# A nanobody against a helical patch of a bacterial nucleotidyltransferase

A lone phenylalanine was the only aromatic residue at this site on a bacterial nucleotidyltransferase. Around it lay two helical stretches and a short loop, mixing small and hydrophobic residues with aspartates and arginines.

Target sequence: MKLDLSSFERALAALDRGLVRAAGAPGDEELRDACIQRFEFTFELAWKMLKRRLESDLPNPQEVDTMSYRGLIRTGAEQGLIDNVSAWFVYRDKRNLTSHTYDAAKAQEVFGVLADFARDARTLLQRLTQRGASDA

Starting nanobody (VHH): QVQLVESGGGLVQAGGSLRLSCAASGFTSSGYVAAWYRQAPGKEREWVAAIDTDGSATKYADSVKGRFTISRDNAKNTVYLQMNSLKPEDTAVYYCYVLTHGQYWGQGTQVTVSA

Computed backbone of the complex, before any changes:
């Protein structure tokens, strides 16, 4: 089954454009909050597409289906899809913080990892795309 | 500590070209968004161009569209601004700006375009 990455690609592109706009307007809290929302969507799509790819590639999809998030990221690294496991744990922690970003300090804390996340998510998308091009 | 060092400024005649460089160092992270700003004498600092973490998204101020190109070389950790068809109104101090876990500014490099 060919993996449909189009939603992940669109969400990441929107986050990238948001970050480019934020770089042109330092201190704009509305742009910051928009970037945080785009991070929420992109993060959810990223790990779900990783999960779907692993379910397709590995011999026991049911084991993948029941993995914790941490197990999923470690397995993604073993399969050459994830380089920095600890960074992806940080992204999960920041994703969990997004329900509290009405607090400006928490919003800044989440915003501070978004450039790192966008780069790592782009790498993941590229690798998932390459794996999809090789599907028999 | 994040450090940004601009270079490539100078004096050039109208219609000429310059390439600015911003060497970035001191990151503990893999990604940053970069921008160029400029400030002419007696004017407020204004945004010129921005580029995302891998160059897939860029944006330009209307006054420089078609003449300026922002790019980056992540292996060298360097951001560039290629400035073509320069006009006297492009005369300014040009500043590198980086957005990562914080916001960082370079010291600036002077660009002077003579008529």

All structures and effects on binding were computed, and none was measured. Numbering runs sequentially along each chain, without an antibody scheme. Each variant was made from the incumbent, the best design up to that point.

## CDR1, CDR2 and the helix around target D116

G31K, in CDR1, was expected to be a much weaker binder than the starting design. The glycine backbone had hydrogen-bonded to target D116, whereas the lysine variant could not be placed reliably. A long side chain probably did not fit so close to the helix.

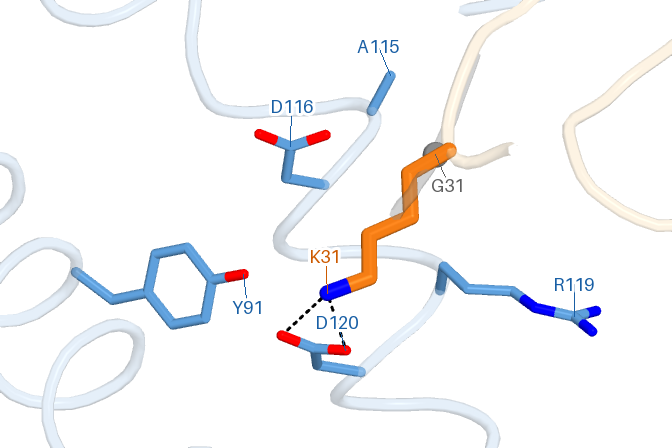
G31K beside target A115, D116, R119 and D120, with the old side chain gray, the new one orange and target residues blue. These views use one predicted model apiece and draw its polar contacts as dashes; only those that persist from model to model count as bonds in the text.

Predicted affinity was also much lower for T53I, in CDR2. Threonine had rested against target A115, and isoleucine lay against target R119 instead. The larger side chain may have been unable to keep its seat on the alanine.

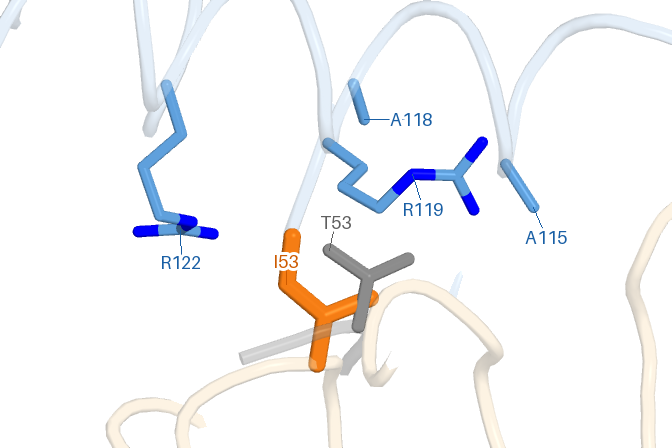
T53I with target A115, A118, R119 and R122.

The calculation strongly disfavored G31N+K59Q. The glycine had bonded to target D116 and the CDR2 lysine had leaned on target R21, but the variant gave no dependable complex. Crowding at position 31 was plausible, although the two changes could not be separated.

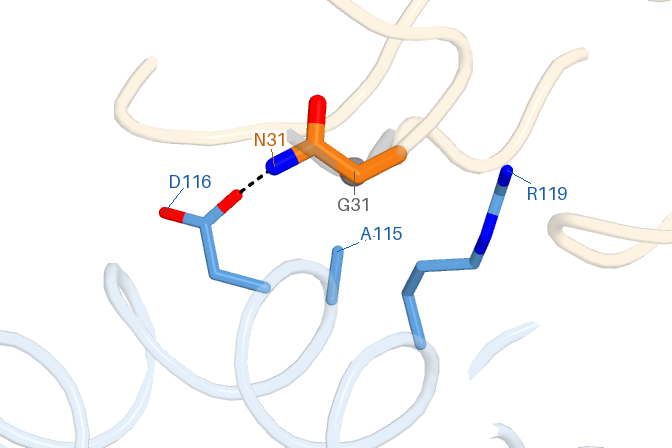
G31N with target A115, D116 and R119.

S30D+Y97S lowered predicted affinity. In CDR1, serine had hydrogen-bonded to target D120 and, through its backbone, to target D116 and R119. Aspartate merely packed against that arginine, perhaps repelled by the nearby acids. In CDR3, removing the tyrosine ring gave up its packing on target A23 and P26, though binder L99 now reached the alanine. Either change could have been responsible.

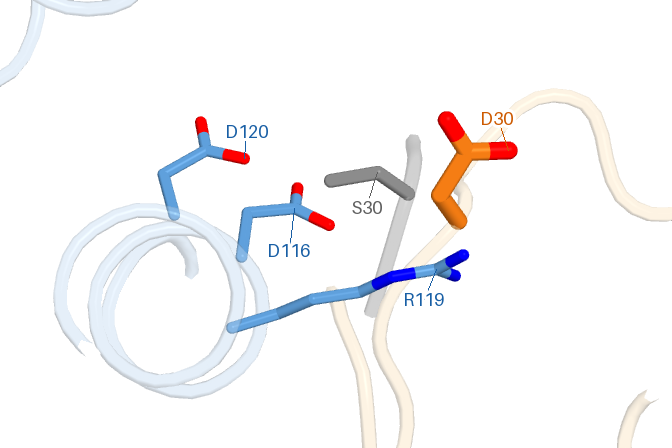
S30D with target D116, R119 and D120.

S29L, in CDR1, was expected to bind much more weakly, so the starting design remained the incumbent. Leucine had no hydroxyl to replace the serine's hydrogen bond to target D116, and no trustworthy binding geometry emerged. A greasy side chain apparently suited this charged edge poorly.

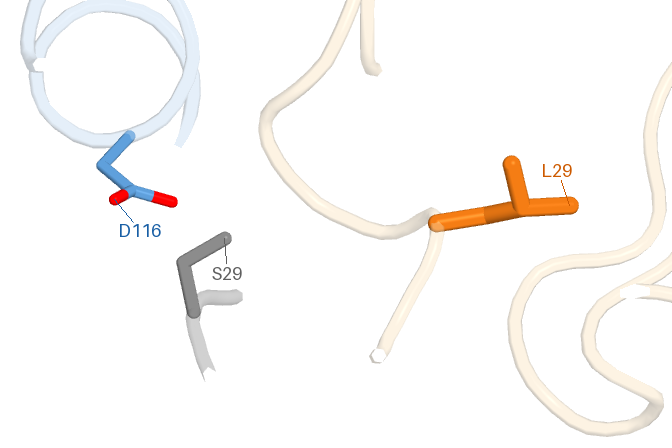
S29L, overlaid on the earlier design's pose, beside target D116.

## CDR2, CDR3 and the helix from target D16 to A23

D52N+L99I was favored by the calculation and became the incumbent. In CDR2, binder D52 had sat close to target D16, acid against acid. Neutral asparagine only grazed target D16 and V20, presumably easing the repulsion. In CDR3, isoleucine kept leucine's contact with target F111 and added target A23. Binder A35 also met that alanine, and binder H101 formed a backbone hydrogen bond with target G112, while the salt bridge from binder D54 to target R122 was lost. Neither change was tested alone.

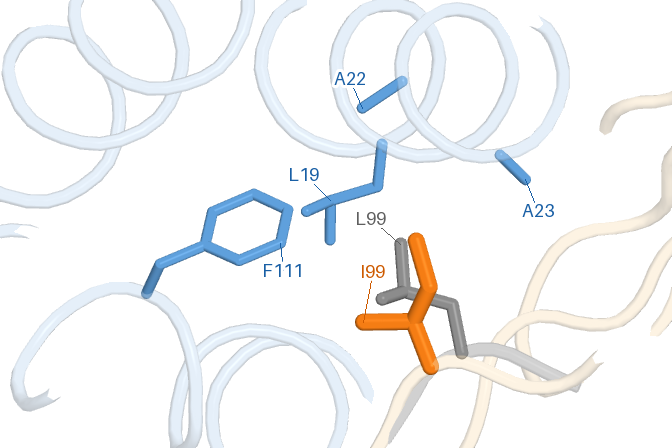
L99I with target L19, A22, A23 and F111.

S56P, in CDR2, had lower predicted affinity than the new incumbent. Serine had only brushed target D16, and proline made no lasting contact, so the contacts explained little. Proline's rigid backbone may have strained the loop.

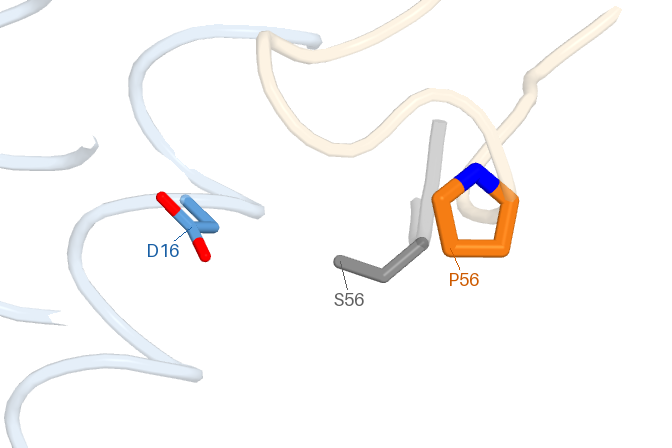
S56P near target D16.

A57T, one residue along, was expected to be a stronger binder and was carried forward. Alanine had scarcely reached target V20, whereas threonine packed against target D16, R17 and V20. Binder N52 now also settled against target D16 and hydrogen-bonded to it, although binder H101 lost its backbone bond to target G112. The modestly larger side chain seemed to fill a gap and seat CDR2 on the helix.

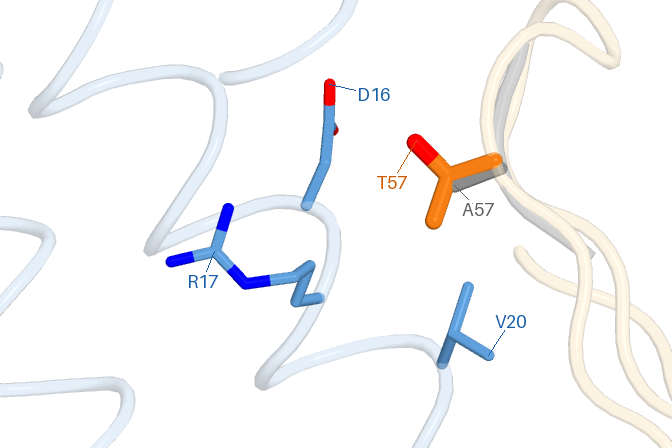
A57T with target D16, R17 and V20.

For A50D+I51N, at the start of CDR2, predicted affinity was far lower. The alanine had packed against target V20 and the isoleucine had skimmed it, but the variant found no convincing placement. Burying a charge against valine was a likely cost, though the asparagine may also have contributed.

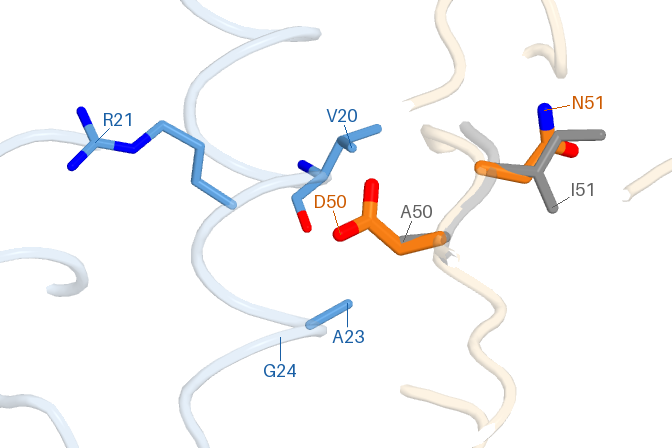
A50D+I51N, overlaid on the earlier design's pose, with target V20, R21, A23 and G24.

## Binder position 31 and target A115 to R119

G31F+H101N was strongly disfavored by the calculation. Glycine, by then only lightly touching target A115, D116 and R119, gave way to a ring lying on the arginine. In CDR3, asparagine lost the histidine's hydrogen bond to target D116. Binder S29 gained a bond to that aspartate, but binder N52 let go of target D16, and binder T57 of target R17. The ring may have levered CDR2 away, though the lost histidine could also have mattered.

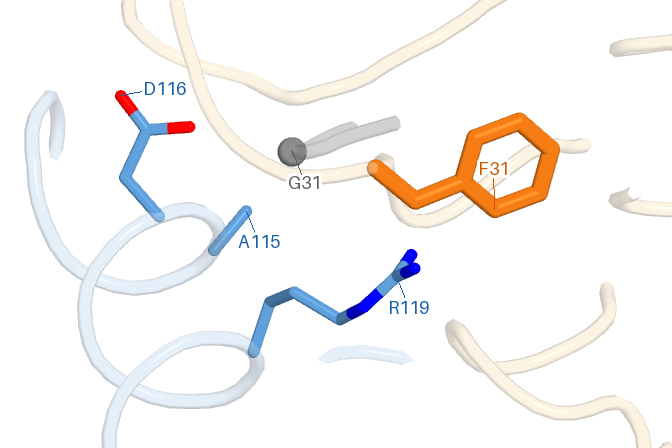
G31F with target A115, D116 and R119.

G31A+I51T raised predicted affinity and became the incumbent. Alanine packed against target A115 and R119 and made a backbone hydrogen bond to target D116, while binder I99 gained target A22. Threonine at position 51 skimmed target V20 just as isoleucine had. The contacts suggested that a methyl group fitted where larger groups had not, but no variant isolated its contribution.

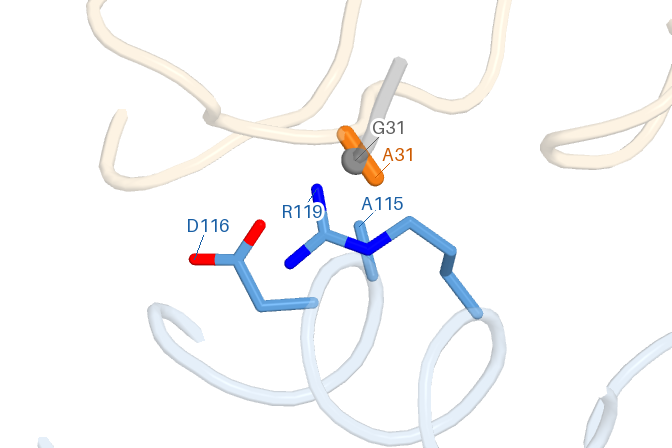
G31A with target A115, D116 and R119.

## Across both helices, from target V20 to R122

N52K was expected to be a much weaker binder than this incumbent. Asparagine had packed against target D16 and hydrogen-bonded to it, and with lysine the complex could not be modelled with confidence. Although opposite charges attract, lysine was probably too long for the space.

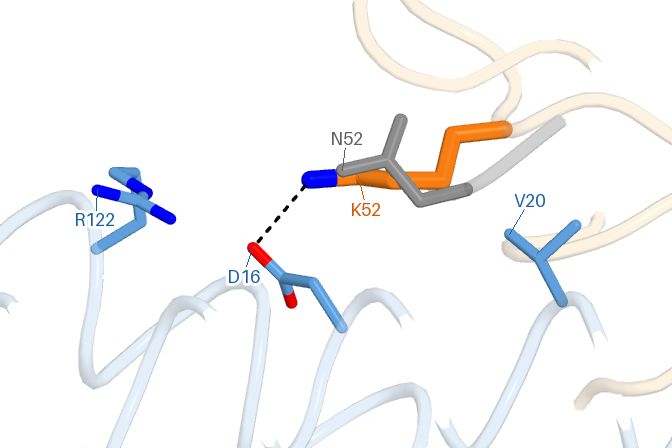
N52K with target D16, V20 and R122.

N52K+T53H likewise gave much lower predicted affinity. It replaced both the asparagine bonded to target D16 and the threonine resting on target A115, and again left the placement uncertain. Since lysine alone had done as much, the histidine's effect could not be read.

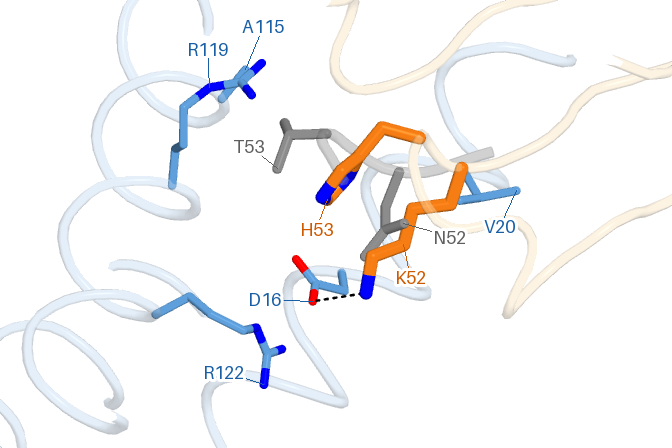
N52K+T53H with target D16, V20, A115, R119 and R122.

The calculation disfavored V33F, in CDR1. Valine had packed against target L19, while phenylalanine spread across target D16, L19, V20, A115 and A118. Binder T57 gained a hydrogen bond to target D16, and binder K59 left target V20. Broader contact did not help, possibly because the ring crowded a space that valine already filled.

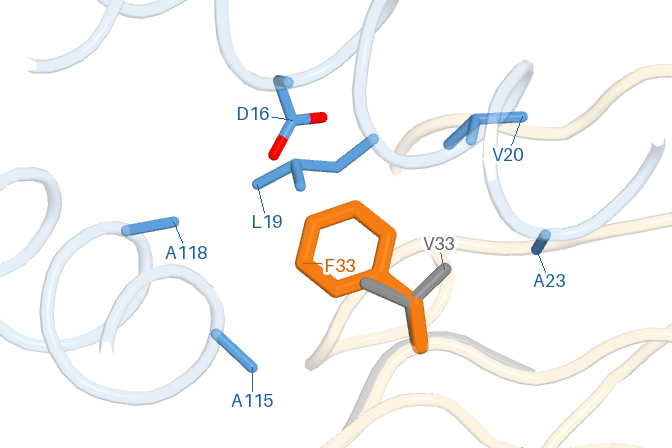
V33F with target D16, L19, V20, A23, A115 and A118.

Predicted affinity fell sharply with D54Q+Y97N. In the incumbent, binder D54 in CDR2 had regained its salt bridge to target R122, and glutamine kept the packing there without the charge pairing. Asparagine at position 97 hardly reached target A23, where tyrosine had covered both that residue and target P26. Among other shifts, binder S29 lost a backbone hydrogen bond to target R119. Either the missing charge or the missing ring could explain the drop.

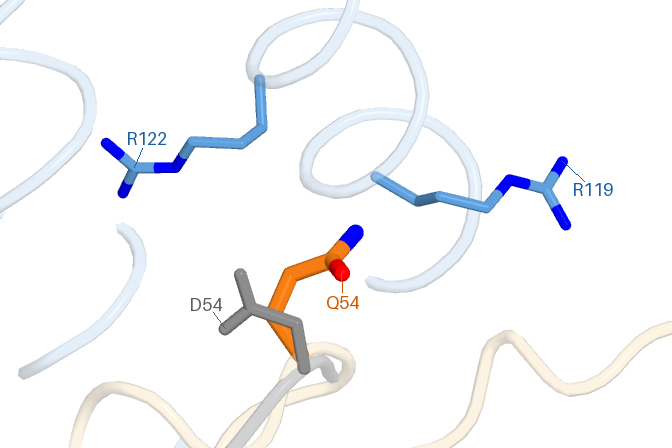
D54Q with target R119 and R122.

A50V was expected to be a weaker binder and was not kept. Valine pressed on target V20 and A23, which alanine had only grazed in this incumbent. However, binder A35, N52 and K59 lost their packing on target A23, D16 and R21, respectively. The added bulk seemed to hold neighboring residues off the helix.

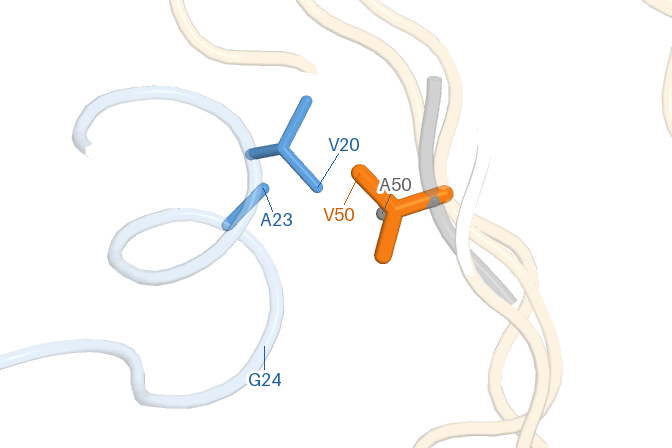
A50V with target V20, A23 and G24.

## The whole interface

The best design overall carried G31A+I51T+D52N+A57T+L99I. Its predicted affinity was much higher than that of the start, and its interface was modelled with confidence.

Final sequence: QVQLVESGGGLVQAGGSLRLSCAASGFTSSAYVAAWYRQAPGKEREWVAATNTDGSTTKYADSVKGRFTISRDNAKNTVYLQMNSLKPEDTAVYYCYVITHGQYWGQGTQVTVSA

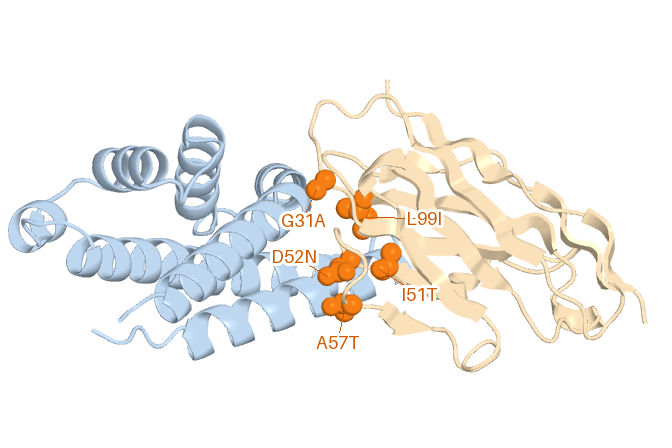
The final complex, with the target pale blue, the binder pale orange and side chains that differ from the start as orange spheres.

The predictions favored compact side chains against both helices. Facing target A115 to R122, they preferred binder A31 and T53, with serines at positions 29 and 30 and an acidic D54 paired with target R122. Facing target D16 to V20, they preferred a neutral hydrogen-bonding N52, threonine at position 57, valine at 33 and alanine at 50.

Binder I99 linked target F111 with target A22 and A23. Aromatic binder residues covered target A23 to P26: Y97 from CDR3, and the unvaried framework residues Y37, W47 and W105, with Y37 also hydrogen-bonding to the target backbone. Support for A31, I99, S30, D54 and Y97 came from paired changes and was therefore less direct.

The calculation disfavored variants with anything larger than alanine at binder positions 31 or 50, added bulk at 33 or 53, either charge at 52, leucine at 29, proline at 56, or no ring at 97. Overall, it favored small gains in size that preserved neighboring contacts, and neutral polar partners for the target's aspartates.